Biochemist: The target is the UPF0235 protein KC474_07105, from an unclassified cyanobacterium: MIVVRSYKTGALLPVKVVPNSSQSCIDVPEAGDTALRVRVQAVPDKGQANTAVCRLLASVLAVPKQSVVVHRGQTSRQKQIWVSTLTPAQVLEALHAAIGGEGRLVLG

The starting binder is a nanobody, numbered sequentially along its chain: QVQLQESGGGLVQAGGSLRLSCATSTHTLSKYVMAWFRQAPGKEREFVAVLGARSGSTDYANSVKNRFTISRDNAKNTVYLQMNSLKPEDTAVYYCAAQLTSSVLISLDNFDNWGQGTQVTVSS

Structure prediction before any mutation:
């Protein structure tokens, strides 16, 4: 379960960074995931990978680059990303649109 | 349109324990993301604990981590909040909440089914 929650004016998104990838993308979440996997082409140097992750997420969320920052885990692949301009619900909606939605099954 | 009813609140001394129950009207509790929220007087409702659909993954607010445990009993269609090492700052009305989703990606803003709440008061 990946939980997007409120922080200050915006939302915290748990992310796991996969640097040195062949392309920049967001993986489809799997059962048991606790963080959104974000793949970037940047090398694992902490400054380069962090910049690449924030740039990709800003593009996906359709927000200014400066509104997406690493809140915790600057030197870890496990990060908390702060999106200062969107609510948790808005972040969720934008992510579902970008990765094709997760409403596979509603069991009544 | 799941109906939720909290019980088990009351007055307890600091350091004590309580278990809250949330009875649900569903026969398929495992399809729901279930959560506890709380609201102290004059404050916004805040997140306490969440239990994921199907897998039963859990997450907690930092203020309650290692003291509170969310769980469910699918046979009884009931969700629990075990509260240990209670502090005066835990004093609040506690609400059970539900959202029906198959997504592993959830927002704490998307709960649309709520109980009426149960009062928990922790005295010094």
């Amino acid at each position: 379960m990946i939980v997007v929650r409120s922080y200050k004016t915006g939302a915290l998104l748990p992310v796991k960074v996969v640097p040195n990838s062949s392309q920049s993308c967001i993986d489809v979440p799997e059962a048991g995931d606790t963080a959104l996997r974000v793949r970037v082409q940047a090398v694992p140097d902490k400054g380069q990978a962090n910049t690449a992750v924030c740039r990709l997420l800003a593009s996906v969320l359709a927000v200014p680059k400066q509104s997406v920052v690493v809140h915790r885990g600057q030197t870890s692949r496990q990060k908390q990303i702060w999106v200062s301009t969107l609510t948790p619900a808005q972040v969720l909606e934008a992510l579902h649109a970008a990765i094709g939605g997760e409403g596979r099954l509603v069991l009544g | 349109q799941v109906q939720l009813q909290e019980s088990g609140g009351g007055l307890v001394q600091a350091g004590g324990s309580l278990r809250l129950s949330c009875a649900t009207s569903t026969h398929t509790l495992s399809k729901y993301v279930m959560a506890w929220f709380r609201q102290a007087p004059g404050k916004e409702r805040e997140f306490v604990a969440v239990l994921g659909a199907r897998s039963g993954s859990t997450d907690y607010a930092n203020s309650v981590k290692n003291r509170f445990t969310i769980s469910r009993d699918n046979a009884k269609n009931t969700v629990y909040l075990q509260m240990n090492s209670l502090k005066p700052e835990d004093t609040a009305v506690y609400y059970c909440a539900a959202q029906l989703t198959s997504s592993v990606l959830i927002s704490l803003d998307n709960f649309d089914n709520w109980g009426q709440g149960t009062q928990v008061t922790v005295s010094s």

Where do they meet?

Structural biologist: At the target's first strand, Ile2 to Arg5, with Met1, the Pro29–Glu30 loop and the helix beginning at Pro88. Nanobody CDR3 residues 104, 106 and 108 pair with that strand through backbone hydrogen bonds, while CDR2 contacts target Met1 and forms a salt bridge from Asp59 to target Arg5. Every structure and binding outcome here is computed rather than measured.

Biochemist: The first candidate is G52N, in CDR2, where the glycine only grazes target Met1.

Structural biologist: The swap is predicted to improve binding, so it enters the parent sequence, the best design so far. Asn52 also just grazes Met1, though binder Asp59 now rests against target Val3. Replacing a flexible glycine may steady the loop.

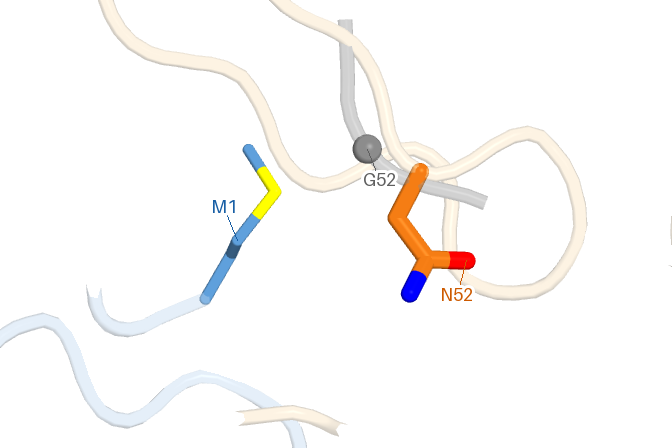
G52N beside target Met1, with the old side chain gray, the new one orange and target residues blue. The close-ups each come from a single predicted structure, whose polar contacts are dashed; the text follows the consensus of the predictions, so the two can differ.

Biochemist: What about I106L? This CDR3 isoleucine lies against target Met1 and Val3, its backbone bonded to Ile2 and Val4.

Structural biologist: That is predicted to impair binding, so Ile106 stays. Leucine keeps the same contacts, which leaves the loss unexplained. Isoleucine branches at its beta carbon, though, and that may suit an extended strand better.

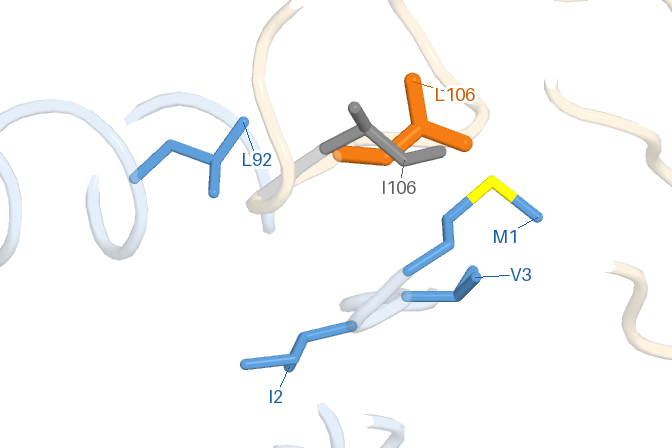
I106L with target Met1, Ile2, Val3 and Leu92.

Biochemist: And I106F, putting a ring in that isoleucine's place?

Structural biologist: Phenylalanine is predicted to impair binding severely and is dropped. No reliable docked arrangement emerges. The ring may be too bulky where the strands pair.

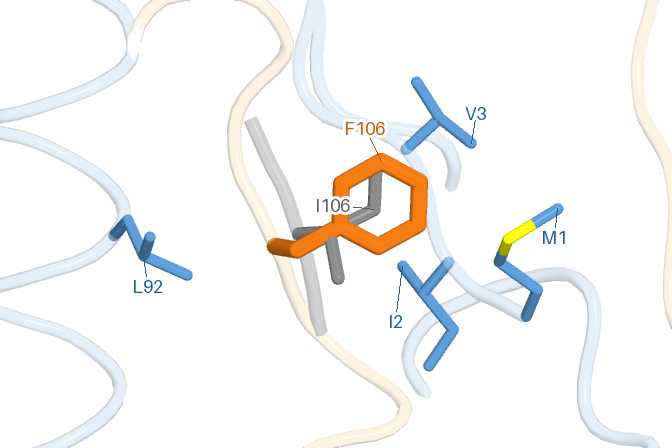
I106F with target Met1, Ile2, Val3 and Leu92.

Biochemist: Next is V104P. The valine touches target Met1, Ile2, Pro29 and Glu30, and makes a backbone bond to Ile2.

Structural biologist: Proline is predicted to improve binding and joins the parent sequence. It retains the backbone bond, necessarily through its carbonyl, and still meets Pro29 and Glu30. With no contacts gained, I suspect its ring holds CDR3 in a shape ready for pairing.

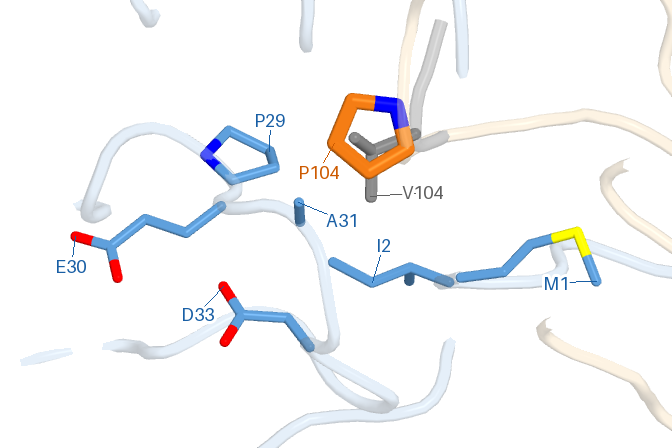
V104P with target Met1, Ile2, Pro29 and Glu30.

Biochemist: How about I106V, shortening the side chain over target Met1 and Val3?

Structural biologist: Predicted binding is essentially unchanged, and Ile106 remains. Valine loses Val3 but keeps Met1 and the strand pairing, while the hydrogen bond to target Ala89's backbone passes from binder Ser107 to Asp109. Valine is also beta-branched, which fits the idea that shape matters here.

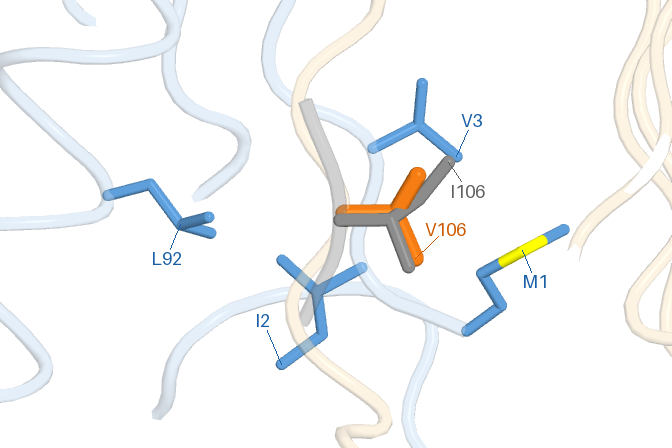
I106V with target Met1, Ile2, Val3 and Leu92.

Biochemist: Now N52G, S57R and P104V together. Asn52 grazes target Met1, Ser57 bonds to Met1's backbone, and Pro104 meets Ile2, Pro29 and Glu30.

Structural biologist: The combination is predicted to impair binding sharply and is discarded. Arg57 bonds to target Gly32 instead, Val104 lacks the Glu30 contact, and binder Asp59 leaves target Val3. Undoing two earlier gains probably contributes, so arginine's own effect is unknown.

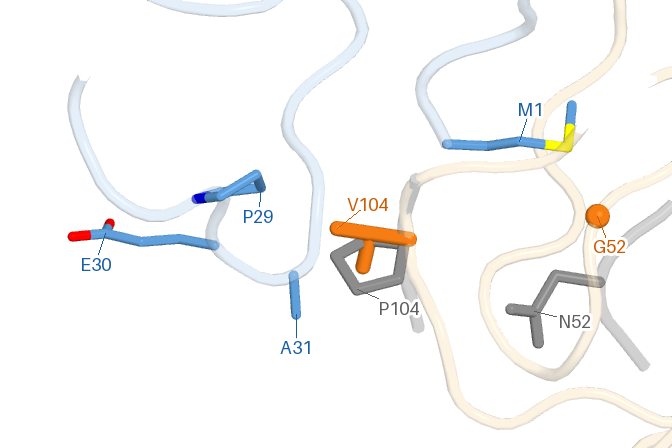
P104V and N52G with target Met1, Pro29, Glu30 and Ala31.

Biochemist: Take L51Y, S102Y and S107V. Leu51 brushes target Met1, Ser102 has no consistent partner, and Ser107 sits against target Pro88 and Leu92, bonding to Ala89's backbone.

Structural biologist: These are predicted to impair binding heavily, and none is kept. The complex has no dependable model. Valine lacks serine's hydroxyl, and the tyrosines add bulk, but any of the three could be responsible.

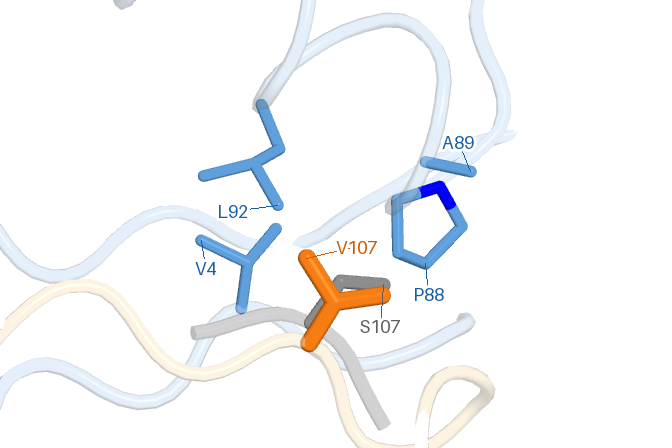
S107V with target Val4, Pro88, Ala89 and Leu92.

Biochemist: What of R54S, L105I and I106V? Arg54 has no lasting target contact, Leu105 nestles among target Ile2, Pro29, Leu92 and Leu95, and Ile106 covers Met1 and Val3.

Structural biologist: Together they are predicted to improve binding, and all enter the parent sequence. Ser54 stays clear of the target, Ile105 occupies the same hydrophobic patch, and Val106 gives up Val3. Binder Asp109 gains contact with target Ala89 and a bond to its backbone. Another beta-branched residue may favor the strand, but I106V alone was neutral and the other swaps are not isolated.

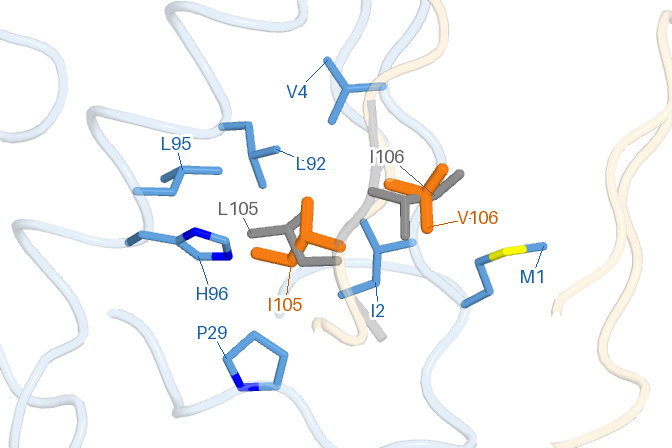
L105I and I106V with target Met1, Ile2, Val4, Pro29, Leu92 and Leu95.

Biochemist: Then D109N. That CDR3 aspartate touches target Pro88 and Ala89 and bonds to Ala89's backbone.

Structural biologist: Small as it is, the swap is predicted to impair binding greatly, so Asp109 stays. Asparagine keeps Pro88 but loses Ala89, bonding to target Ser6 instead, while binder Val106 picks up Val3. A helix's first turn exposes backbone NH groups, which probably favor a negative charge over a neutral amide.

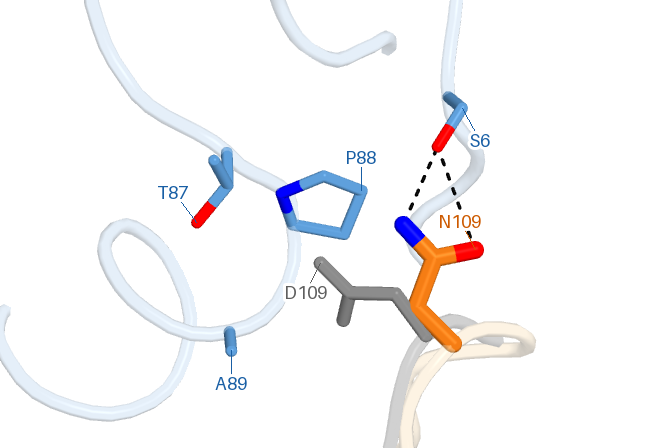
D109N with target Ser6, Thr87, Pro88 and Ala89.

Biochemist: And D109Y, replacing the same aspartate beside target Pro88 and Ala89?

Structural biologist: Tyrosine is also predicted to impair binding badly and is set aside. No trustworthy placement results. A large, uncharged ring presumably cannot cap the helix as aspartate does.

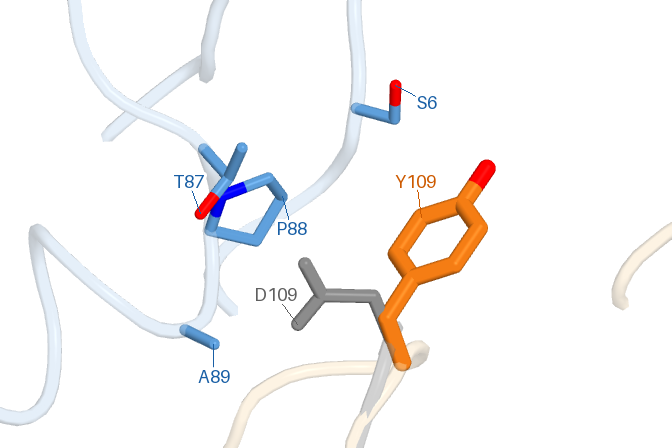
D109Y with target Ser6, Thr87, Pro88 and Ala89.

Biochemist: Consider N52F, P104H and D109R. Asn52 skims target Met1, Pro104 meets Ile2 and Pro29, and Asp109 holds Pro88 and Ala89.

Structural biologist: This candidate is predicted to impair binding drastically, so the parent sequence stands. Its position on the target is uncertain. Reversing the charge at the helix is a likely problem, but losing proline or adding phenylalanine could matter too.

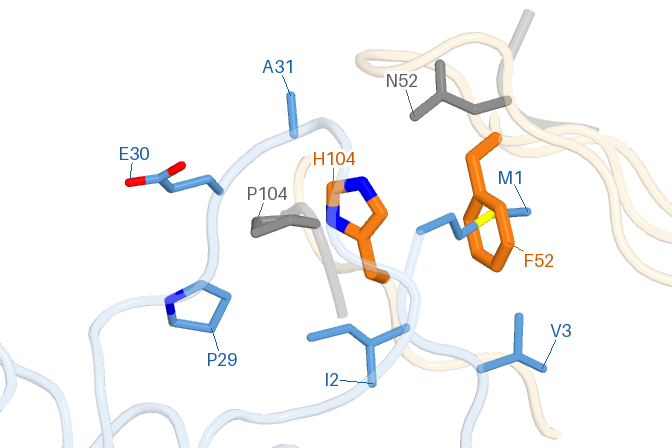
P104H and N52F, laid onto the earlier design's pose, with target Met1, Ile2, Val3, Pro29 and Glu30.

Biochemist: What about V50I, S57L and D109E? Val50 rests on target Met1, Ser57 now only brushes it, and Asp109 engages Pro88 and Ala89.

Structural biologist: The trio is predicted to impair binding steeply and is not retained. Ile50 keeps Met1, Leu57 touches Met1 and Gly32, and binder Asp59 loses target Val3. Glu109 keeps Pro88 but trades Ala89 for a bond to target Ser6. Glutamate may be too long despite its charge, although the accompanying swaps cloud that reading.

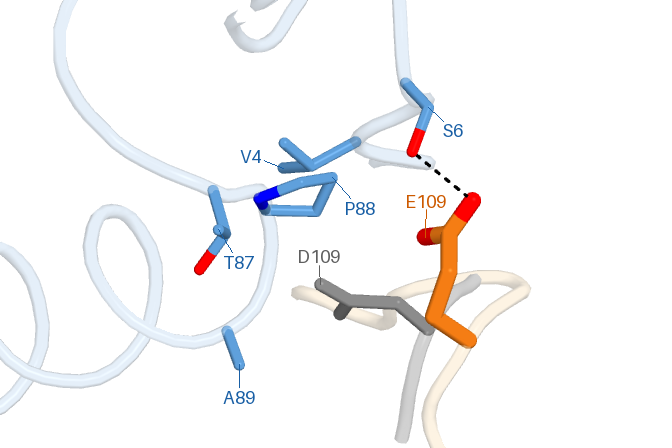
D109E with target Val4, Ser6, Thr87, Pro88 and Ala89.

Biochemist: Next come P104F, V106L and S107T. Pro104 contacts target Ile2 and Pro29, Val106 touches Met1 and pairs with the strand, and Ser107 adjoins Pro88 and Leu92.

Structural biologist: They are predicted to impair binding strongly and are left behind. No convincing complex forms in the model. Leucine at 106 was already unfavorable, and enlarging three nearby residues may crowd the strand.

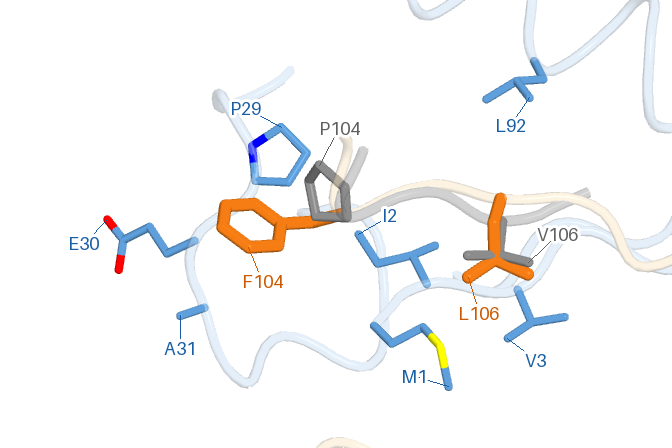
P104F and V106L with target Met1, Ile2, Val3, Pro29, Glu30 and Leu92.

Biochemist: How does D109M fare, in place of the aspartate bonded to target Ala89?

Structural biologist: Methionine is predicted to impair binding by a wide margin, so aspartate remains. It touches only target Pro88, and binder Asn52 settles against Met1. Hydrophobic contact apparently cannot replace the charged hydrogen bond.

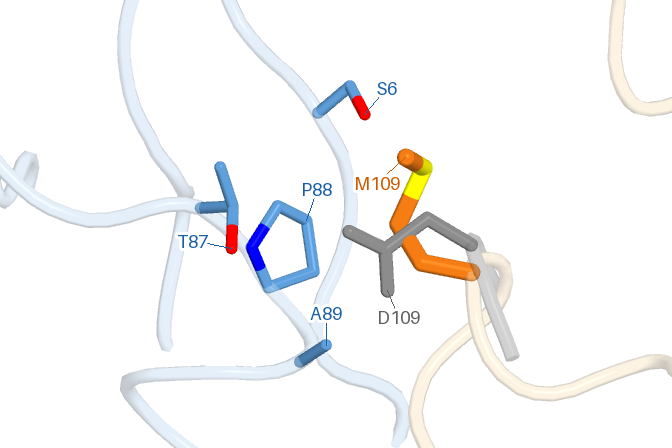
D109M with target Ser6, Thr87, Pro88 and Ala89.

Biochemist: And S103N? This CDR3 serine hydrogen-bonds to target His96.

Structural biologist: It is predicted to leave binding about the same, and Ser103 stays. Asparagine merely skims target Leu92 and His96, suggesting that serine's bond contributes little.

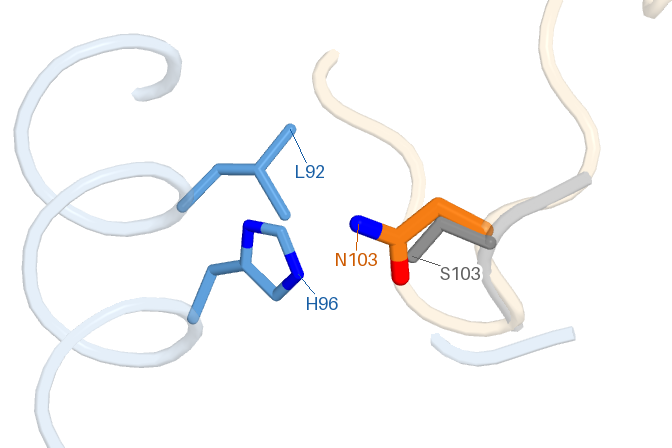
S103N with target Leu92 and His96.

Biochemist: What about S102N with S103G? Ser102 has no regular partner, while Ser103 makes that bond to target His96.

Structural biologist: The pair is predicted to improve binding and passes into the parent sequence. Gly103 has no persistent contact, but Asn102 lies against His96, hydrogen-bonding through both backbone and side chain. Glycine may let the loop turn to present asparagine, though neither swap is assessed alone.

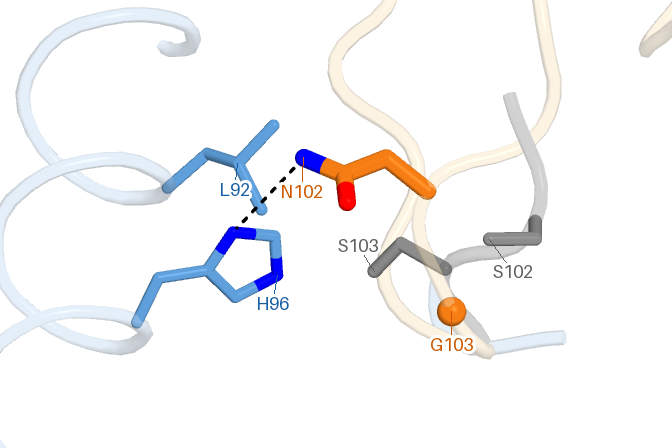
S102N and S103G with target Leu92 and His96.

Biochemist: Then L51M, where the CDR2 leucine lightly touches target Met1?

Structural biologist: No appreciable change in binding is predicted, so Leu51 remains. Methionine's contact is equally faint, and one hydrophobic side chain seems to serve as well as the other.

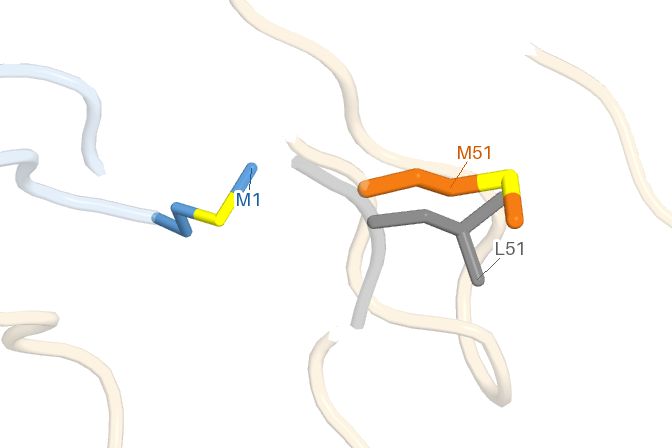
L51M with target Met1.

Biochemist: Which design comes out best overall?

Structural biologist: The one carrying G52N, R54S, S102N, S103G, V104P, L105I and I106V: QVQLQESGGGLVQAGGSLRLSCATSTHTLSKYVMAWFRQAPGKEREFVAVLNASSGSTDYANSVKNRFTISRDNAKNTVYLQMNSLKPEDTAVYYCAAQLTNGPIVSLDNFDNWGQGTQVTVSS

It is predicted to bind far better than the starting nanobody, with a confidently modelled interface.

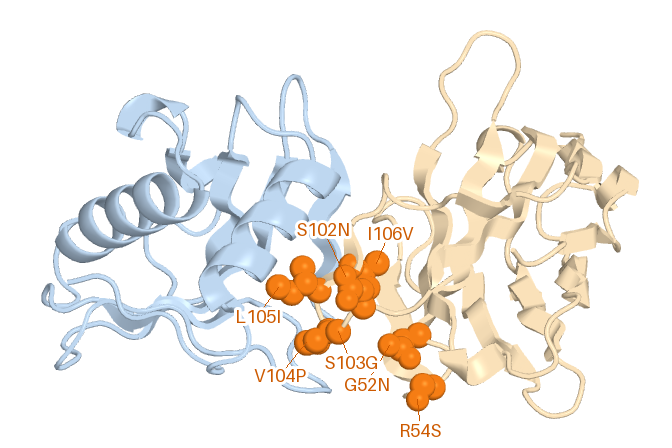
The final complex, with the target pale blue, the binder pale orange and side chains that differ from the start as orange spheres.

Biochemist: So what does this target want from a binder?

Structural biologist: The predictions favor a CDR3 strand paired with target Ile2 and Val4. That strand has proline at 104, a hydrophobic residue at 105 against target Leu92 and Leu95, compact valine or isoleucine at 106, and Leu108 over target Val3 and Arg5. At the target's helix, they favor the short, charged Asp109 with Ser107 beside Ala89, and the Asn102–Gly103 pair near His96. In CDR2, asparagine is preferred to glycine at 52, while Val50 and Ser57 hold target Met1. Binder Asp59 and framework Phe47 engage target Arg5, although they and Leu108 are never varied. The models argue against leucine or phenylalanine at 106, enlarging several strand residues at once, and replacing Asp109, even with asparagine.